Biochemist: The target is a DUF7768 domain-containing protein from the Parcubacteria group, possibly just one domain of it: MNTERAERVFICVGKDLWNDQARAVARWAALQGYNPIVTAAYYEHFLYSFSDKELSVGQTLGKELVGICDWIWVFPCKDYPLISADMRKEIELAEKYGIKKYFWTPKKIEGIEYWLETYDLMMRLDHILKTPNKK

The starting design is an 82-residue minibinder: LEALYQMLAEIEELIVEARERIGILEGLIEYYTKRGEEPMVKFLQDMLAQLKTLLAQVLAKKAEVEQDIKEVEAEMEAAANQ

Co-folded model of the target and the binder:
């Protein structure tokens, strides 16, 4: 199969999951050959997340990217409500545009995390194998 | 000599971590197999096989480092006895 571009995946997470889990899934997705679109991580590079105005600007701009994706991957919050108001808006946009949806479970996220930890360990093993003995 | 002992210590830590990770992966593979999650099982099985291959190579490297240490120590002992 000759594929010229990776499928784009909109990563839909609540802020309580943004840090390690959202990054882990995005990393895993990239390593599988997807193109993960993680708008919150992107806009934090040049918009202040502590500014309500700038946060709102980033959320608005980020939602414009839903329509260019092939998938939306939804990662529920740890606590109820599992789908925040902001996330619901992203899901509704994906439904409006006919974007494919996938709903992740905590156990599948754990599996991805274990996969990544193994991958990282394998890189360290490979490194020591390539390091010459220092007599 | 010191560099070889440092490398050996790093290798020994990695071996412990690899064996622990193998156990975790085997448990996860069993868990997902019982639930019919074949794509996840396949990802984990492929990774486990690769990890086992790398671990075998690292164990061989450990033996090489141990032999290098033995040789350097023998050379130093021989020089000290002249």
């Amino acid at each position: 199969m000759n594929t010229e571009r990776a499928e784009r995946v909109f990563i839909c997470v609540g802020k309580d999951l943004w840090n390690d889990q959202a990054r882990a899934v995005a990393r895993w997705a990239a390593l599988q050959g997807y193109n993960p679109i993680v708008t919150a991580a992107y806009y934090e590079h040049f918009l202040y997340s502590f500014s309500d105005k700038e946060l709102s600007v980033g959320q608005t701009l980020g939602k414009e990217l839903v329509g260019i994706c092939d998938w939306i991957w939804v990662f529920p919050c740890k606590d109820y409500p599992l789908i925040s108001a902001d996330m619901r808006k992203e899901i509704e946009l994906a439904e409006k545009y006919g974007i494919k949806k996938y709903f992740w479970t905590p156990k599948k996220i754990e599996g991805i995390e274990y996969w990544l930890e193994t991958y990282d360990l394998m890189m360290r093993l490979d490194h020591i194998l390539k390091t010459p003995n220092k007599k | 000599l010191e560099a070889l002992y440092q490398m050996l210590a790093e290798i020994e830590e990695l071996i412990v971590e690899a064996r622990e990770r193998i156990g975790i992966l085997e448990g996860l593979i069993e868990y997902y197999t019982k639930r019919g999650e074949e794509p996840m099982v396949k990802f984990l099985q492929d990774m486990l096989a690769q990890l086992k291959t790398l671990l075998a190579q690292v164990l061989a490297k450990k033996a090489e480092v141990e032999q290098d240490i033995k040789e350097v120590e023998a050379e130093m002992e021989a020089a000290a006895n002249q």

How does it sit?

Structural biologist: Its two helices lie along a mostly helical stretch of the target, covering target Trp115, Thr118, Met122, Leu125 and Ile128. The binder's turn lies near target Lys107 and Lys108, and its ends near the target's tail. All structures and binding effects here are computed from modelled interfaces, not measured. The best design so far serves as the template for each set of substitutions.

Biochemist: True or false: with methionine 7 to leucine and phenylalanine 43 to tyrosine, the design no longer binds as well as the start.

Structural biologist: False; it is predicted to bind about as well. Binder Leu7 trades target Thr131 for Ile128, while Tyr43 hydrogen-bonds to target Trp28 and meets Gly111 and Trp115. Binder Lys61 loses a hydrogen bond to the target's backbone, so gains and losses may cancel. The template stays.

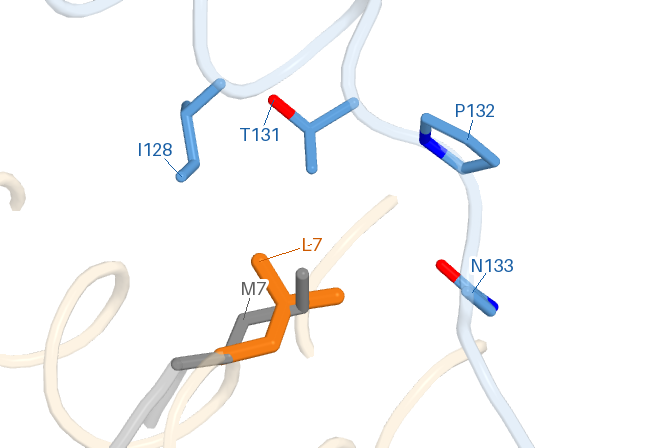
Methionine 7 to leucine near target Ile128, Thr131 and Asn133, with the old side chain gray, the new one orange and target residues blue. The close-ups each come from a single predicted structure, whose polar contacts are dashed; the text counts only contacts that most of the models share.

Biochemist: In what direction, if any, would tyrosine 32 to phenylalanine move binding?

Structural biologist: Upward, in the prediction. Near the end of the binder's first helix, Tyr32 hydrogen-bonds to the backbone of target Lys107. Phenylalanine instead rests against target Lys107 and Lys108, and binder Glu37 also reaches Lys108. The lysines' hydrocarbon stems probably suit a plain ring. This becomes the template.

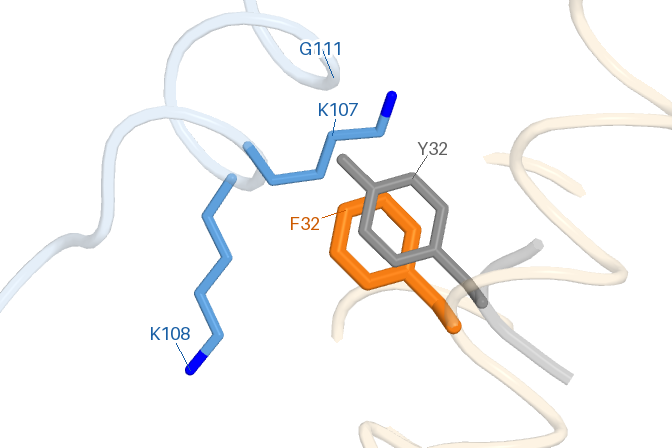
Tyrosine 32 to phenylalanine beside target Lys107 and Lys108.

Biochemist: Is binding lower or higher after alanine 18 to serine and lysine 61 to arginine?

Structural biologist: Neither; predicted binding is essentially the same. Binder position 18 still only grazes the target. Arg61 adds hydrogen bonds to the backbone of target Ile128 and Leu129, but competition from water may limit their value. Neither substitution is kept.

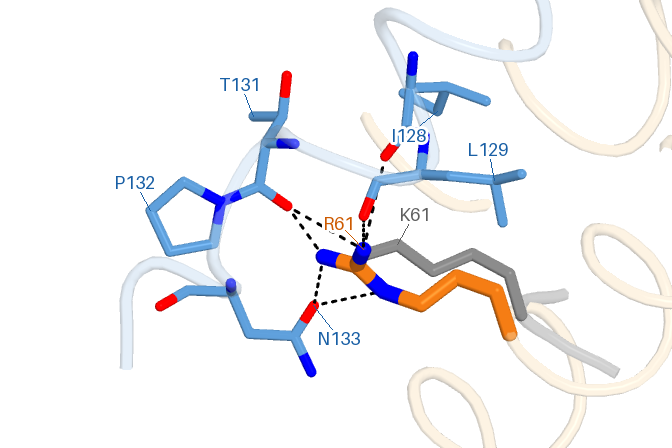
Lysine 61 to arginine near target Ile128, Leu129, Thr131 and Asn133.

Biochemist: Is it true that leucine 1 to lysine, glutamate 64 to valine and valine 65 to leucine would leave binding unaffected?

Structural biologist: Yes, essentially, as modelled. Binder Leu65 makes fuller contact with target Asn133, but Val64 only brushes that residue, and Lys1 hardly reaches target Lys135. These peripheral changes are left behind.

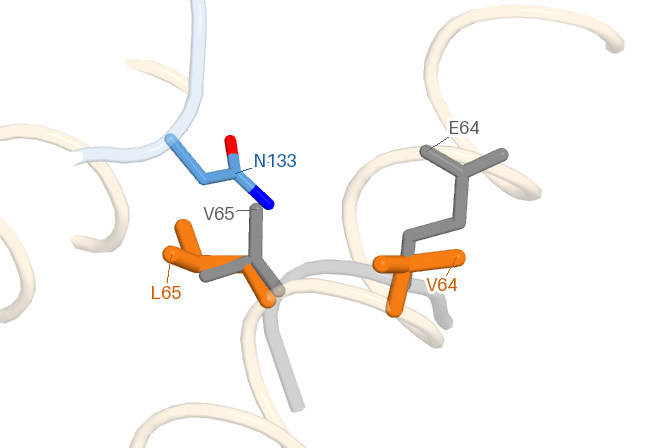
Valine 65 to leucine and glutamate 64 to valine beside target Asn133.

Biochemist: Would tyrosine 31 to methionine with glutamine 50 to phenylalanine be worth keeping?

Structural biologist: No, predicted binding declines. Binder position 31 lets go of target Lys107, and neighboring Phe32 loses target Lys108. Phe50 simply meets target Met122, as glutamine does. Loosening near the turn is a plausible cause, though the substitutions aren't separated.

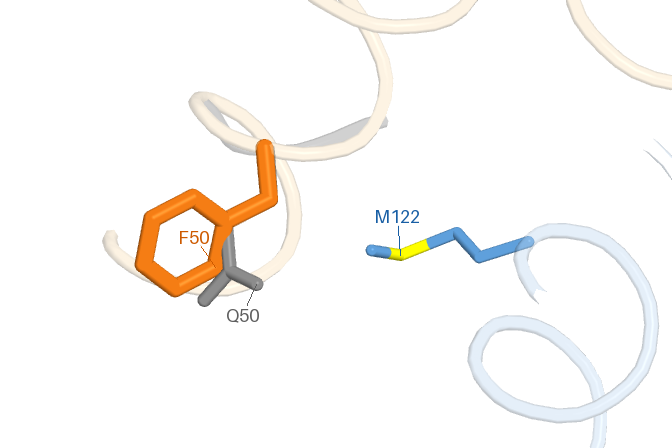
Glutamine 50 to phenylalanine beside target Met122.

Biochemist: Were the binder to carry glutamate 17 to asparagine, how would it fare?

Structural biologist: Likely on par with the template, which stays. Asn17 still touches target Leu121 but, being neutral, gives up the salt bridge to target Arg124. That charge pair apparently contributes little.

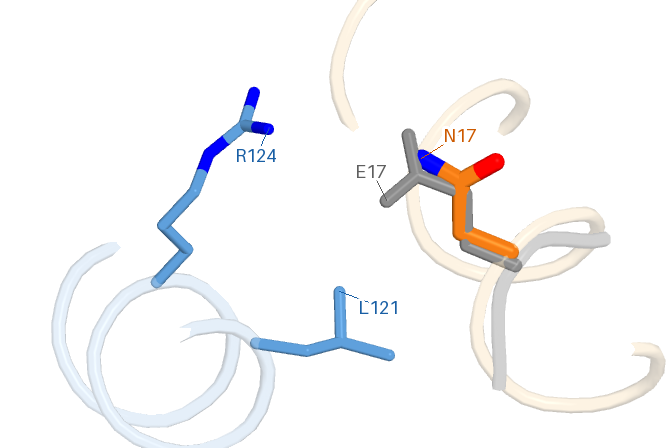
Glutamate 17 to asparagine near target Leu121 and Arg124.

Biochemist: True or false: with leucine 14 to methionine, phenylalanine 43 to tyrosine and methionine 47 to leucine, the design binds less well than the template.

Structural biologist: False; it is predicted to bind better. Binder Met14 keeps target Arg124, Leu125 and Ile128. Tyr43 retains target Trp28, adds Gln32 and makes a backbone hydrogen bond with Trp115. Leu47 loses target Tyr119 but holds Trp115, Thr118 and Met122. Tyrosine's polar tip may suit the glutamine, but no substitution can take sole credit. All three enter the template.

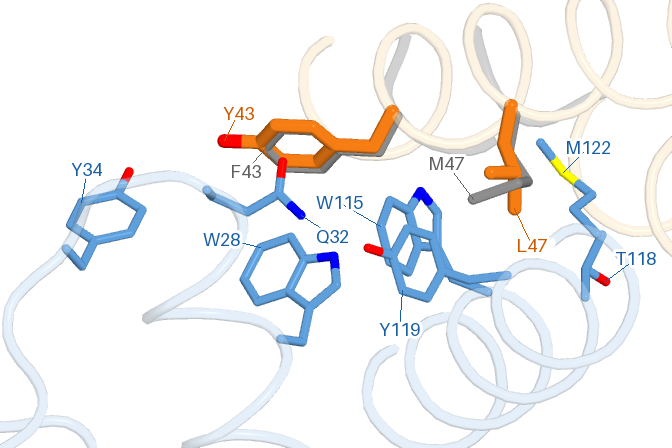
Methionine 47 to leucine and phenylalanine 43 to tyrosine among target Trp28, Gln32, Trp115, Thr118 and Met122.

Biochemist: Which way, if any, would leucine 4 to phenylalanine, methionine 14 to valine and glutamate 64 to leucine move binding?

Structural biologist: Computed binding stays put, and so does the template. Binder Phe4 keeps only Lys135 of the target's tail, the shorter Val14 loses target Arg124, and position 64 remains marginal. New contacts from binder Leu54 and Lys61 to target Leu125 and Ile128 may compensate.

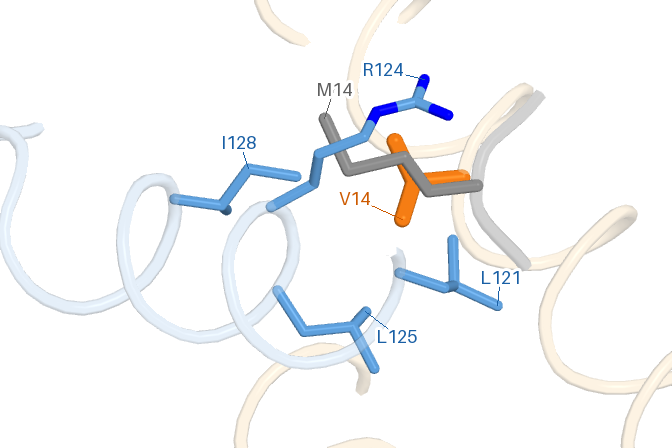
Methionine 14 to valine near target Arg124, Leu125 and Ile128.

Biochemist: Is binding lower or higher after isoleucine 11 to leucine, phenylalanine 32 to valine and leucine 47 to valine?

Structural biologist: Lower, by prediction, so the set is dropped. Binder positions 11 and 47 keep their partners, but Val32 has no stable hold on target Lys107 or Lys108. Valine is probably too short to replace the ring, although the other substitutions may contribute.

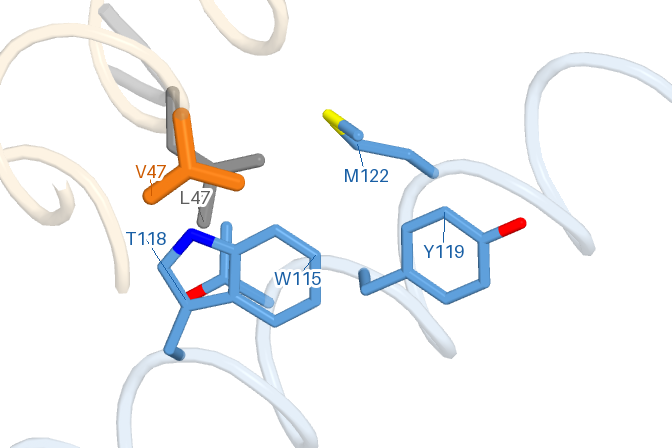
Leucine 47 to valine near target Trp115, Thr118 and Met122.

Biochemist: Is it true that arginine 21 to methionine with leucine 47 to valine would leave binding unaffected?

Structural biologist: No, binding is expected to rise. Binder Met21 forfeits the salt bridge with target Glu117 yet still lies against Tyr114, Glu117 and Thr118. Val47 keeps its partners, while binder Leu51 and Leu54 regain target Thr118 and Leu125, respectively. Smaller, nonpolar side chains may let the helices settle more snugly. Both join the template.

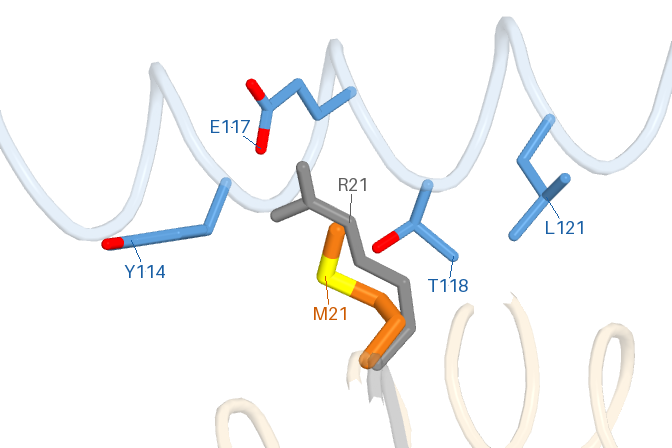
Arginine 21 to methionine near target Tyr114, Glu117 and Thr118.

Biochemist: If methionine 40 to phenylalanine were adopted, would it be worth keeping?

Structural biologist: Not especially; predicted binding barely changes, and methionine stays. Early in the binder's second helix, the ring reaches beyond target Lys108 to Trp104, Gly111 and Ile112. The contacts don't explain why that brings no benefit.

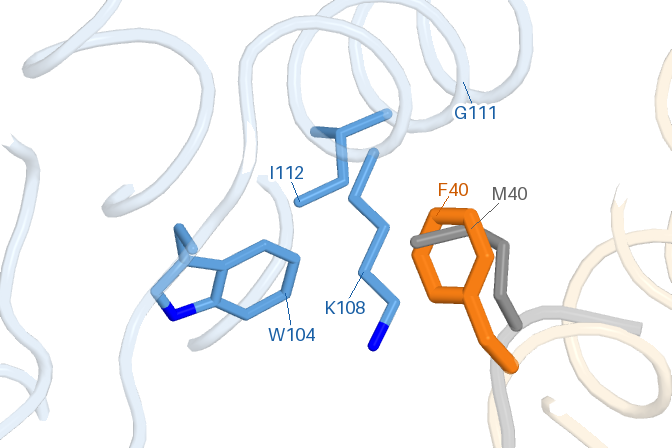
Methionine 40 to phenylalanine among target Trp104, Lys108, Gly111 and Ile112.

Biochemist: How would a design carrying methionine 14 to leucine and valine 47 to methionine fare?

Structural biologist: Likely level with the template, which is retained. Both restore starting residues: Leu14 touches the same target residues, and Met47 adds target Tyr119. These sites seem to accept several nonpolar shapes.

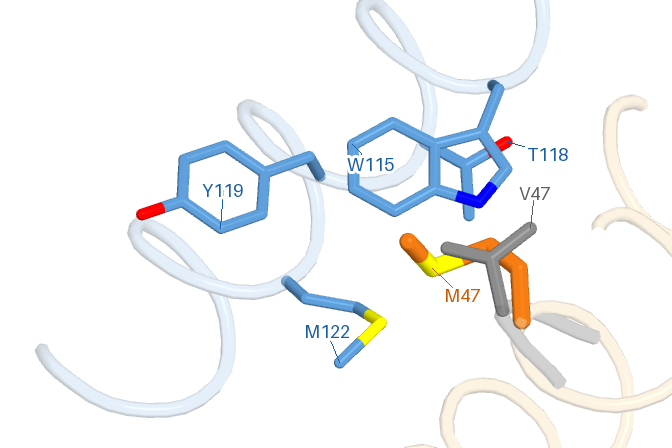
Valine 47 to methionine near target Trp115, Thr118, Tyr119 and Met122.

Biochemist: True or false: with leucine 51 to lysine, the design no longer binds as well as the template.

Structural biologist: True; predicted binding is far worse, and it is discarded. Binder Leu51 sits mid-interface against target Thr118 and Met122. With lysine, the binder can't be placed reliably, so there are no new contacts to read. Burying an unpaired charge is the likely cost.

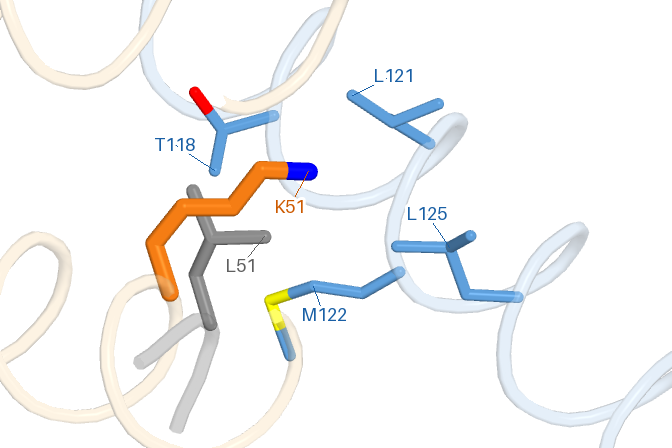
Leucine 51 to lysine with target Thr118, Leu121, Met122 and Leu125.

Biochemist: In what direction, if any, would isoleucine 11 to leucine, glutamate 17 to alanine and alanine 18 to isoleucine move binding?

Structural biologist: Sharply downward, as modelled, so none is kept. Binder Leu11 only skims target Ile128, Ala17 loses target Leu121 and Arg124, and Ile18 still hardly engages. Binder Glu13 takes over the salt bridge, but Leu4 and Met7 lose contacts with the target's tail. The first helix may shift, though no single cause is isolated.

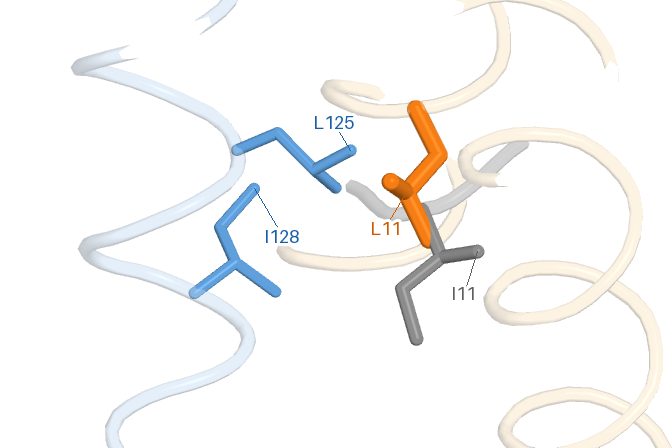
Isoleucine 11 to leucine near target Leu125 and Ile128.

Biochemist: Is binding lower or higher after tyrosine 43 to phenylalanine and glutamine 57 to arginine?

Structural biologist: Predicted binding is lower, and the template stands. Binder Phe43 touches target Trp28 and Trp115 but loses Gln32 and the backbone hydrogen bond. Arg57 meets target Leu129 as before, while binder Leu25, Leu44 and Val47 shed contacts. Either the missing hydroxyl or the new charge beside a leucine could be responsible.

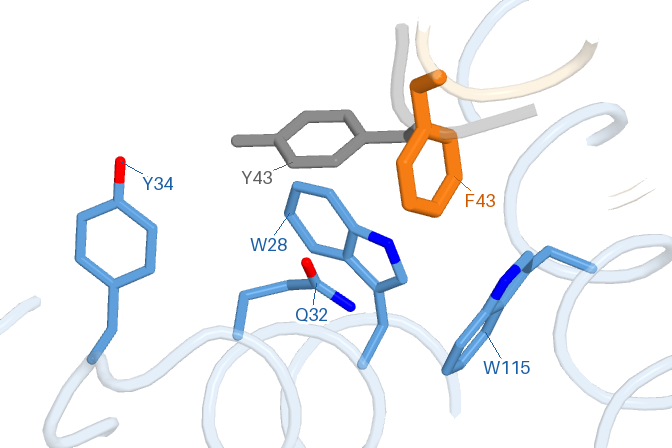
Tyrosine 43 to phenylalanine near target Trp28, Gln32 and Trp115.

Biochemist: Would isoleucine 24 to arginine, tyrosine 43 to leucine and leucine 51 to valine leave binding unaffected?

Structural biologist: Yes, essentially, in the prediction. Binder Arg24 stays against target Tyr114, and Val51 against target Thr118 and Met122. Leu43 loses target Gln32 and the hydrogen bond but touches Trp28 and Trp115, so tyrosine seems dispensable in this combination. The template is unchanged.

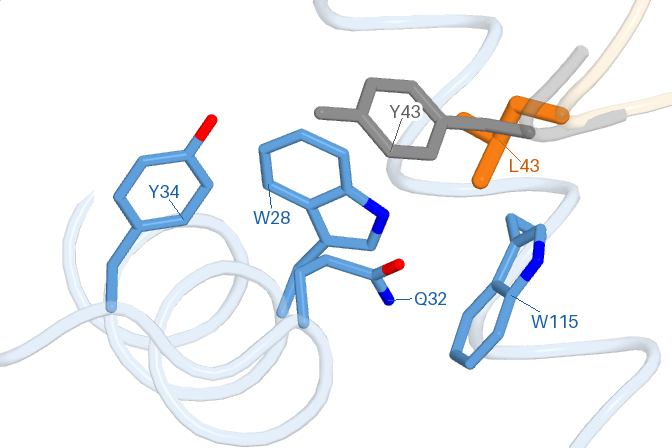
Tyrosine 43 to leucine near target Trp28, Gln32 and Trp115.

Biochemist: Would methionine 7 to leucine be worth keeping on its own?

Structural biologist: Not especially; computed binding hardly moves, so it is left out. Leu7 loses target Thr131 but holds Ile128 and Asn133, and binder Glu71 gains a salt bridge with target Lys135. Either nonpolar residue appears adequate.

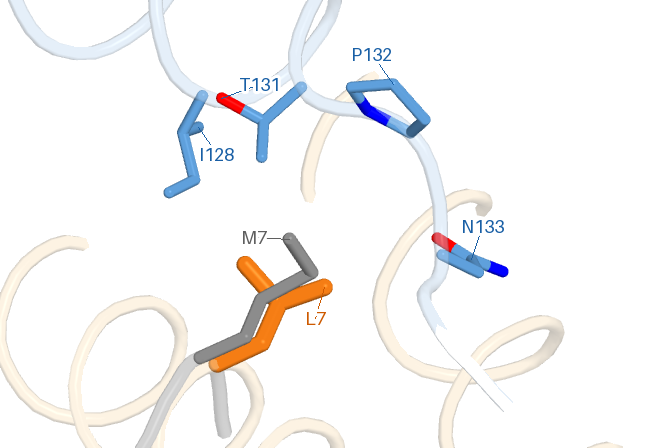
Methionine 7 to leucine beside target Ile128, Thr131 and Asn133.

Biochemist: Were the binder to carry glutamine 50 to glutamate, how would it fare?

Structural biologist: Likely on par, and glutamine stays. The similarly shaped Glu50 still leans on target Met122, perhaps leaving its charge in water.

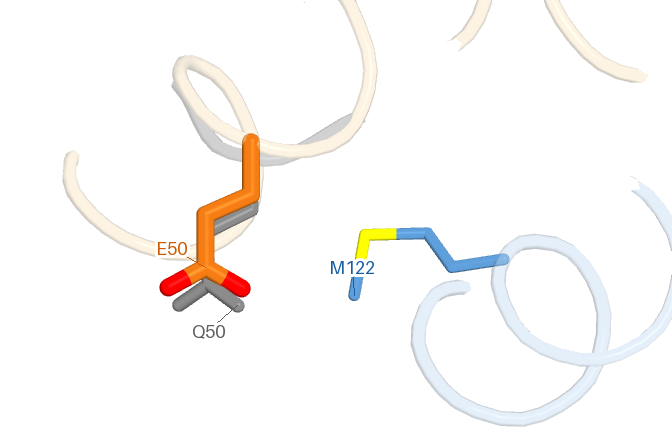
Glutamine 50 to glutamate beside target Met122.

Biochemist: True or false: with leucine 25 to phenylalanine and leucine 51 to isoleucine, the design binds less well than the template.

Structural biologist: True, as predicted, so neither is adopted. Binder Phe25 adds target Tyr114, and Ile51 keeps target Thr118 and Met122. However, binder Glu37 and Leu44 lose packing against target Lys108 and Trp115, respectively, and binder Tyr43 rearranges its hydrogen bonds. The new shapes together may disturb the fit nearby.

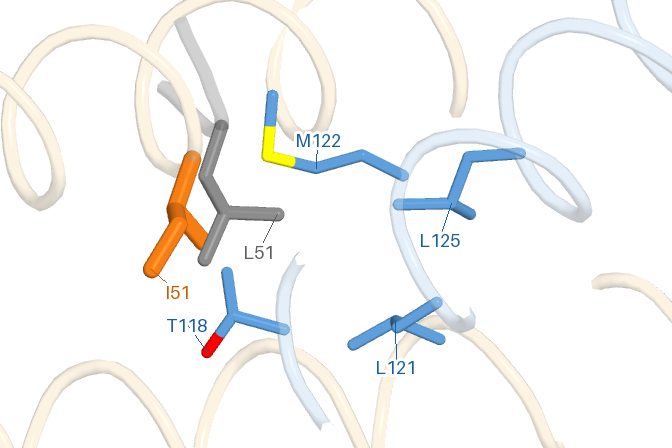
Leucine 51 to isoleucine near target Thr118, Leu121, Met122 and Leu125.

Biochemist: Which design is best overall?

Structural biologist: The one combining leucine 14 to methionine, arginine 21 to methionine, tyrosine 32 to phenylalanine, phenylalanine 43 to tyrosine and methionine 47 to valine. It is predicted to bind far better than the start, with a confidently modelled interface: LEALYQMLAEIEEMIVEAREMIGILEGLIEYFTKRGEEPMVKYLQDVLAQLKTLLAQVLAKKAEVEQDIKEVEAEMEAAANQ

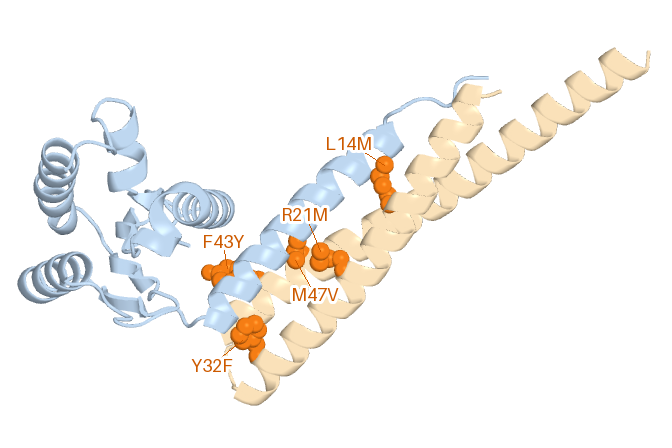
The final complex, with the target pale blue, the binder pale orange and side chains that differ from the start as orange spheres.

Biochemist: So what does this target want from a binder?

Structural biologist: The predictions favor a largely nonpolar face along the target helix from Tyr114 to Leu129. Binder Ile11, Met14, Met21 and Leu25 supply one side, and Val47, Leu51, Leu54 and Val58 the other, with some freedom of shape at 14 and 47. They also favor rings at binder 31 and 32, particularly phenylalanine at 32, against target Lys107 and Lys108. Tyrosine at binder 43 suits target Trp28, Gln32 and Trp115, though leucine serves in one combination.

Extra hydrogen bonds, salt bridges and peripheral contacts offer little predicted gain. The clearest thing to avoid is lysine at binder 51. With less certainty, because those substitutions come in groups, the predictions also discourage removing the rings at 31 or 32, reshaping 11, 17 and 18 together, and pairing Phe43 with Arg57 or Phe25 with Ile51.